The target is phospholipase A2 from a jawed vertebrate (Gnathostomata).

Target sequence: YQKSHERVFLFVCLFLMGAVEASDNPRAVWQFRKMILCTLPNSDPVKDFNDYGCYCGIGGSGTPVDEVDRCCETHDRCYRTAKKMKECNRILDNPYTELYSYKCSGNKITCSSKNNACEKFICECDRRGAMCFATAQYNDKYKDLNTSKYCK

Starting nanobody, numbered sequentially along the chain: QVQLQESGGGLVQAGGSLRLSCAASERIFSLYPIGWFRQAPGREREFLAQISIVGGVTYYAESVKDRTTISRDNAKNTVYLEMNNLNADDTGIYFCAASARPLSSNPDRFDYWGQGTQVTVSS

Computed backbone of the complex, before any changes:
């Protein structure tokens, strides 16, 4: 069992004030951003993916504009499925808790077999998302896209 | 210290092939997706290809994708660019570069650059 709250979550949360939107998309934003560094260790997940295309960031509507945006849409959908799972009821309401156990080794992400059904599902959502970002082409023109104009 | 070093340039006959090597430091090779650009005299640097660290996923500029291959050799910390059916428009300085960011064709996203190797295609 690798669920751990031993880290000082609160200080990290306050440091990421730009993640106020994370209250609408709970705790997975935390752990997912950490997991992205396994496959893109020198990226800045907040700056690179927090406001991109139609689906990367708060909310999401319209047709994804490229592969990175499709990564985000798929990840959002995975989380919506998790919110409907009985095993996950209420667990996704706390934006600052690490939910699951995983290991990063040589840029490879392995979700722990000791995760329960909900944790395993959420970990796999995040793993697929991190792998998706590592292989998708990033287009600077979609950073900070005007979603009210282009995401209908 | 030298982070990226190109080799394999020189004079090539039209219709021929080239194989360029980008030797990278262990740190750069393991942490930064590596790609290739070229620059003809008086022109801006042109993206050719990039390969991801994870899964070896390749991306090519449309103009060269049908005759170009990028690959990694993990034992040698080296990325290769192979290009076939060369013509005079392929003449220029070829650079390998490494990006701290997701895969990108934008040269401004690349933080490390080699010194470049000249390729000249004769008719």
């Amino acid at each position: 069992y690798q669920k751990s709250h031993e880290r000082v979550f609160l200080f990290v949360c306050l440091f990421l004030m730009g993640a106020v939107e994370a209250s609408d998309n709970p705790r997975a934003v935390w752990q997912f951003r950490k997991m992205i560094l396994c496959t893109l260790p020198n990226s800045d997940p907040v700056k690179d993916f927090n406001d991109y295309g139609c689906y990367c960031g708060i909310g999401g509507s319209g047709t994804p504009v490229d592969e990175v945006d499709r990564c985000c849409e798929t990840h959002d959908r995975c989380y919506r499925t998790a919110k409907k799972m009985k095993e996950c009821n209420r667990i996704l309401d706390n934006p600052y808790t690490e939910l699951y156990s995983y290991k990063c080794s040589g840029n490879k992400i392995t979700c722990s077999s000791k995760n329960n059904a909900c944790e395993k599902f959420i970990c796999e959502c995040d793993r697929r998302g991190a792998m998706c970002f590592a292989t998708a082409q990033y287009n600077d023109k979609y950073k900070d896209l005007n979603t009210s104009k282009y995401c209908k | 210290q030298v982070q990226l070093q190109e080799s394999g340039g020189g004079l090539v006959q039209a219709g021929g092939s080239l194989r360029l090597s980008c030797a990278a430091s262990e740190r750069i090779f393991s942490l930064y997706p590596i790609g290739w650009f070229r620059q003809a005299p008086g022109r801006e640097r042109e993206f050719l290809a990039q390969i991801s660290i994870v899964g070896g996923v390749t991306y090519y500029a449309e103009s060269v994708k049908d005759r170009t291959t990028i690959s990694r050799d993990n034992a040698k910390n080296t990325v290769y660019l192979e290009m076939n059916n060369l013509n005079a428009d392929d003449t220029g300085i070829y650079f390998c570069a490494a990006s701290a960011r997701p895969l990108s064709s934008n040269p401004d996203r690349f933080d490390y650059w080699g010194q470049g190797t000249q390729v000249t295609v004769s008719s």

Nothing here rests on measurement: every structure and every effect on binding is a prediction.

We begin with P102→D/N106→V, both in the binder's CDR3. The parent, meaning the best design so far, has no reliable placement on the target, so neither residue has known partners. In silico, affinity declines. The variant cannot be placed either, and we cannot say which mutation is responsible.

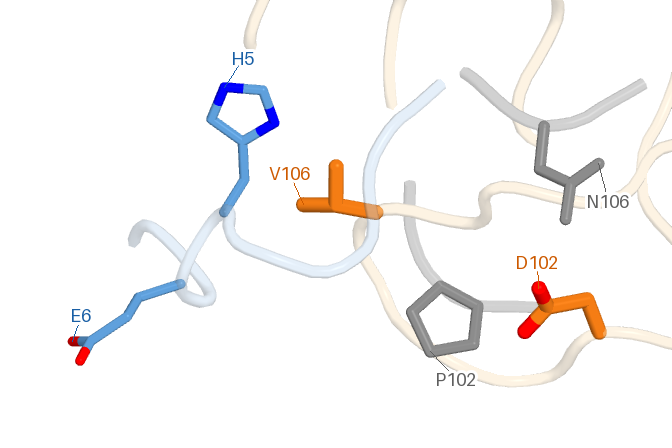
P102→D/N106→V near target H5 and E6, with the old binder laid onto the new pose, old side chains in gray, new ones in orange and target residues in blue. Throughout, dashed lines are the polar contacts of just the one model drawn; the discussion ignores those that don't recur across predictions.

Y32→W/S52→R enlarges an aromatic ring in CDR1 and adds a long cation to CDR2, at positions with no assignable contacts. With both installed, the nanobody is expected to be an inferior binder. Its placement stays uncertain, so added bulk and charge are only possible causes.

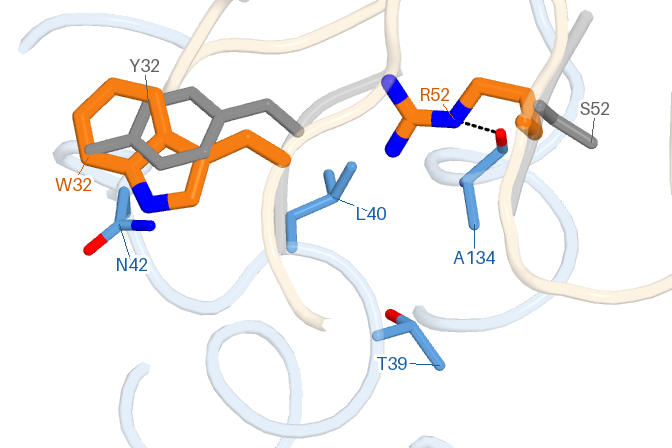
Y32→W/S52→R, shown with target T39, L40, N42 and A134.

L103→I moves a side-chain branch closer to the CDR3 backbone; what the leucine touches is unresolved. The new sequence is predicted to bind more loosely. No dependable pose emerges, but since size and hydrophobicity hardly change, shape may matter here.

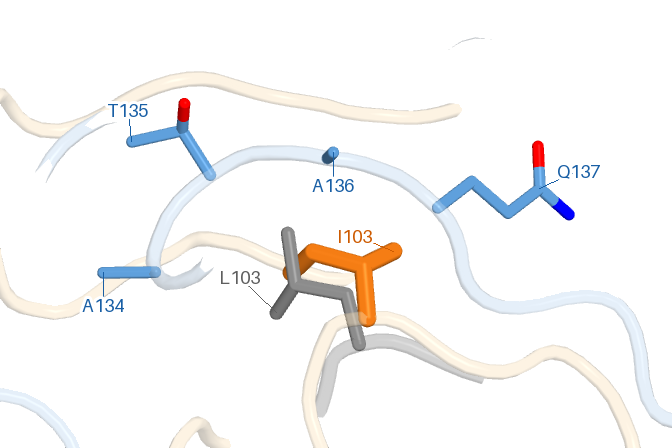
L103→I, shown with target A134, T135, A136 and Q137.

A100→P replaces a CDR3 alanine whose neighbors on the target are unknown. The computed result is a loss in affinity, again without a settled pose. Proline restricts the backbone and removes an amide hydrogen, either of which might disturb the loop.

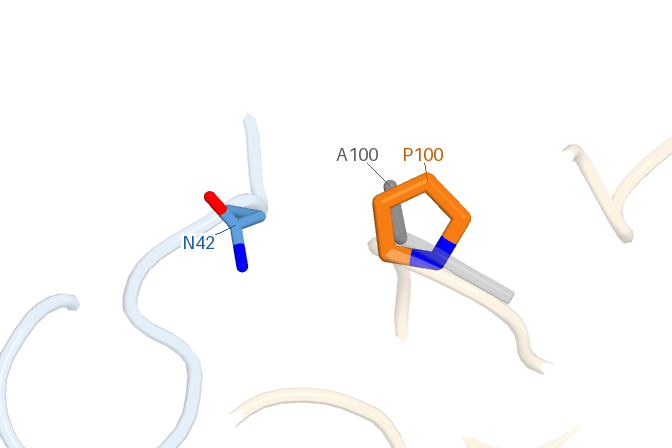
A100→P, shown with target N42.

R109→Y exchanges a CDR3 cation, as yet without defined partners, for a neutral ring. Modelled affinity falls below the parent's. The lost charge could matter, although no trustworthy contacts are available to show it.

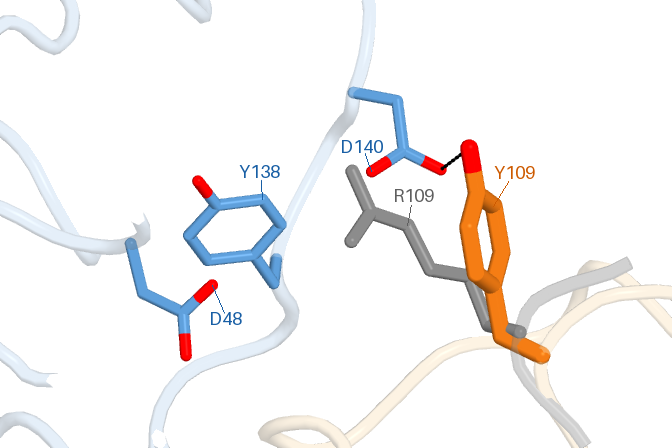
R109→Y, shown with target D48, Y138 and D140.

Y32→F/L103→K removes a hydroxyl from CDR1 and puts a charge on a hydrophobic CDR3 position. Neither original residue can be located against the target. The prediction is a poorer binder, whose uncertain placement leaves the cause open.

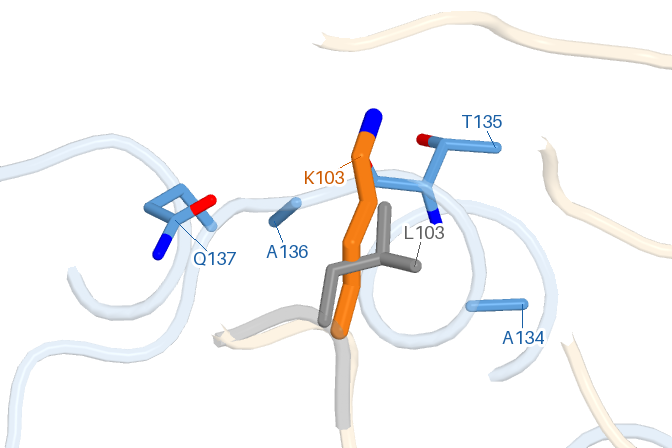
L103→K, shown with target A134, T135, A136 and Q137.

The next step, still from the unplaced starting design, is L31→K/S52→G in CDR1 and CDR2. This sequence is predicted to bind about as tightly as the parent. It does have a credible pose, with K31 resting on target P41 and G52 making no lasting contact. A better-defined pose need not mean a gain, and the parent is retained.

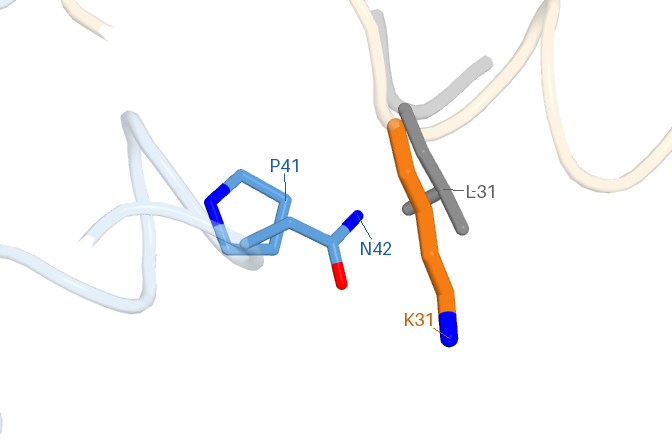
L31→K, shown with target P41 and N42.

S104→L makes a small polar CDR3 residue, with no established contacts, large and hydrophobic. The calculation gives a loss in affinity. The variant has no reliable pose from which to read a reason.

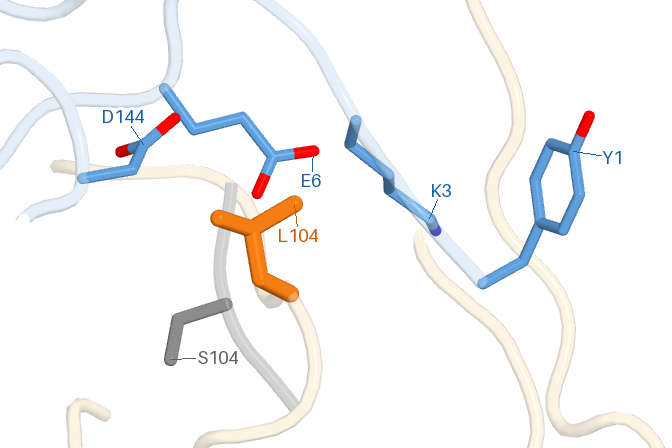
S104→L near target Y1, K3, E6 and D144, with the old binder laid onto the new pose.

L31→Y/Y59→H puts a ring into CDR1 and a smaller one into CDR2, where the old residues have no assignable partners. In silico, affinity improves, and this variant becomes the parent. Y31 lies against target P41, while H59 hydrogen-bonds to the backbone of target T135. Aromatic rings pack well on proline, and histidine offers ring nitrogens for hydrogen bonding. Both contacts plausibly help, but this step cannot divide the credit.

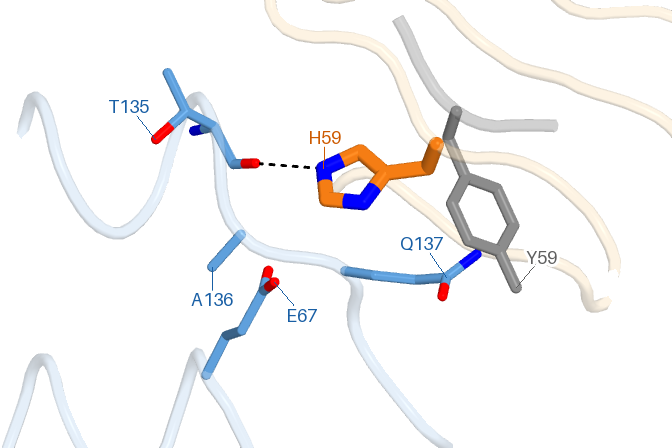
Y59→H, shown with target E67, T135, A136 and Q137.

G55→E adds an acidic side chain to a CDR2 glycine that has no persistent contact with the target. With it installed, the nanobody is predicted to be a far inferior binder, and the pose is no longer reliable. Contacts do not explain this; perhaps the loop needs a backbone shape that glycine adopts easily.

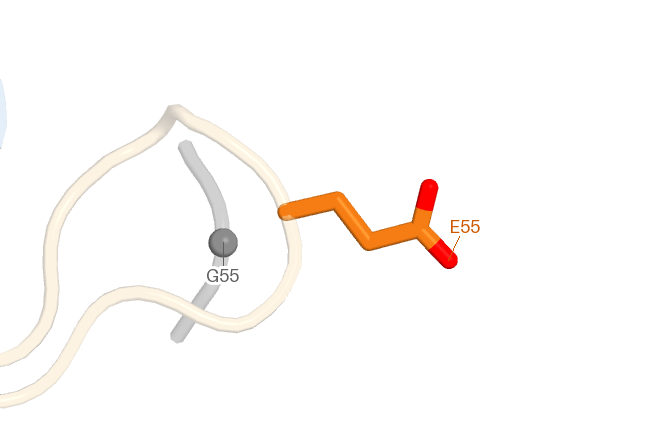
G55→E, with no target residue close enough to be drawn.

Now consider Y31→W/L103→K. In the parent, Y31 touches target P41, and L103 packs against target T135 and A136 while its backbone hydrogen-bonds to that of target Y138. The new sequence is expected to bind much more loosely, and it loses its defined pose. A charge may fit badly where leucine packs. Both variants containing K103 fare worse, but each has a second mutation, so tryptophan could also be responsible here.

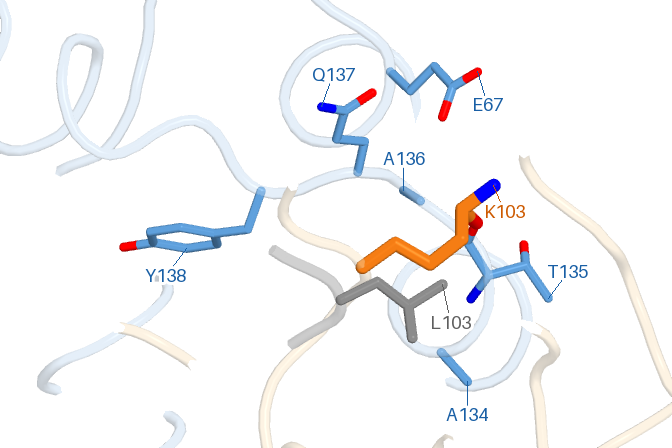
L103→K, shown with target E67 and A134 through Y138.

A100→T enlarges a residue that only grazes target N42 and S43. The computed affinity is essentially unchanged, and alanine stays. Threonine grazes the same pair, suggesting that there is room for a little more side chain but little for it to gain.

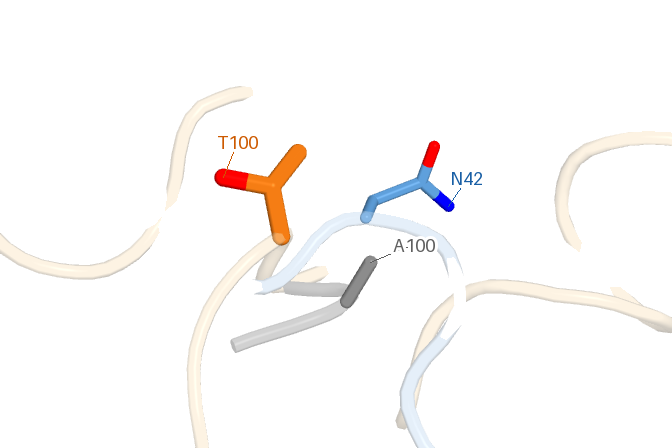
A100→T, shown with target N42.

P102→V alters a CDR3 residue nestled against target D48, F49 and Y138. In silico, affinity rises greatly, and the mutation is carried forward. Valine touches the same residues, so new partners do not explain the gain. Its branched hydrocarbon may fit the aromatic surfaces better, or removing the proline ring may let the loop settle more favorably.

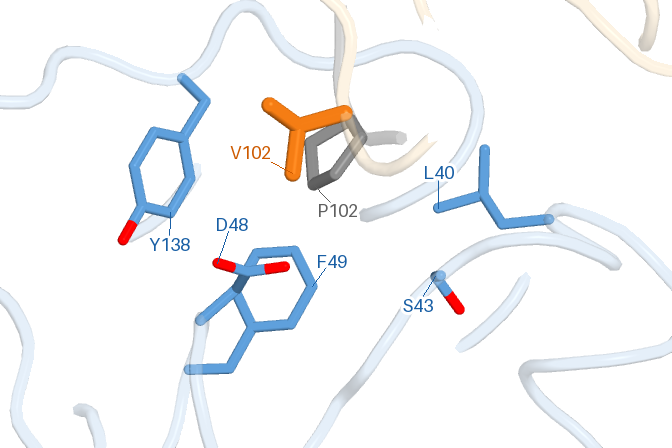
P102→V, shown with target L40, S43, D48, F49 and Y138.

R101→G removes the neighboring side chain, which packs against target S43 and D48 and forms a salt bridge with D48. The prediction is a superior binder, which becomes the parent. Glycine merely brushes target L40, N42 and S43. An exposed salt bridge can be worth little once the cost of shedding water and fixing a long side chain is paid. Relief of crowding, or extra backbone freedom beside V102, may outweigh its loss.

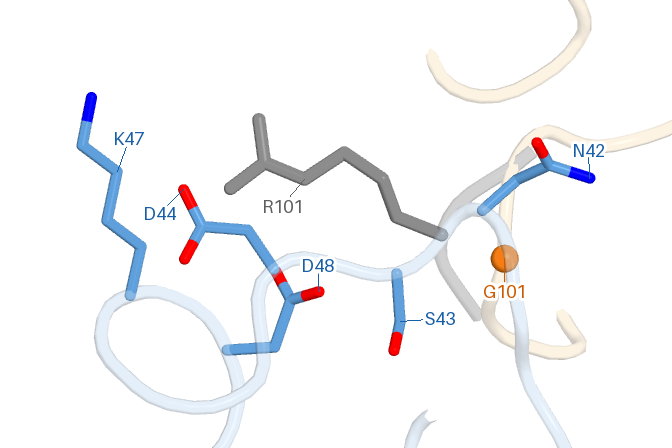
R101→G, shown with target N42, S43, D44, K47 and D48.

Y31→G/G56→D changes CDR1 and CDR2 together. Y31 now rests on target P41 and hydrogen-bonds through its backbone to target N42, whereas G56 has no stable partner. The sequence is predicted to bind with about the same tightness, so the parent stands. G31 keeps the backbone bond but gives up P41, D56 finds no steady partner, and binder V54 loses its packing on target A134. The tyrosine ring thus seems dispensable at this stage, unless D56 compensates for it.

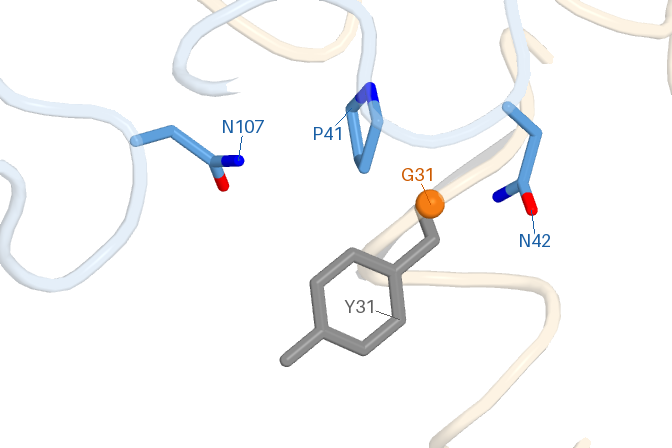
Y31→G, shown with target P41, N42 and N107.

V57→Q puts a longer, polar side chain on a CDR2 residue that leans against target T135. The model shows no real change in affinity, and valine is kept. Glutamine leans on T135 too, so this contact apparently does not require a purely hydrophobic residue.

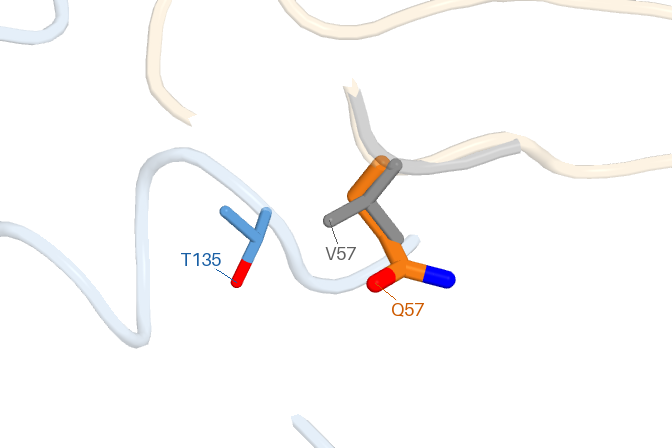
V57→Q, shown with target T135.

The best design overall carries L31→Y/Y59→H/R101→G/P102→V. It has a confidently modelled interface and is predicted to bind far better than the starting nanobody.

Final sequence: QVQLQESGGGLVQAGGSLRLSCAASERIFSYYPIGWFRQAPGREREFLAQISIVGGVTHYAESVKDRTTISRDNAKNTVYLEMNNLNADDTGIYFCAASAGVLSSNPDRFDYWGQGTQVTVSS

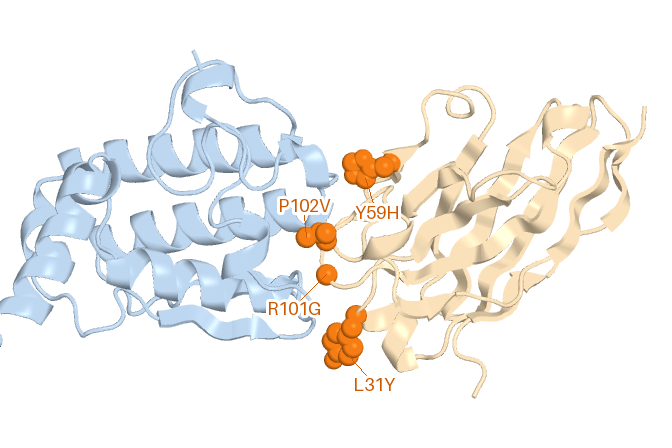
The whole final complex, with the target in pale blue, the binder in pale orange and the side chains that differ from the start as orange spheres.

What does this target want? The predictions favor a CDR3 with a compact hydrophobic residue at 102, valine rather than proline, against target D48, F49 and Y138, and glycine rather than arginine at 101. They favor keeping L103, which packs on target T135 and A136 and pairs its backbone with Y138. Polar contacts complete this loop: binder N106 hydrogen-bonds to target D140, and binder R109 packs on Y138 and forms salt bridges with D48 and D140, despite the like charge of target K143 nearby.

In CDR2, the favored design uses H59 to hydrogen-bond to the target's T135 backbone and touch A136 and Q137. Hydrophobic V54 covers target T39, M131 and A134, while position 57 accepts valine or glutamine against T135. In CDR1, Y31 and Y32 meet target P41 and N42, though the ring at 31 may be optional.

The predictions most strongly disfavor glutamate at binder position 55 and the pairing of W31 with K103. On the weaker evidence of variants without a reliable pose, they also argue against P100, I103, L104 and Y109, and against the pairs D102/V106, W32/R52 and F32/K103.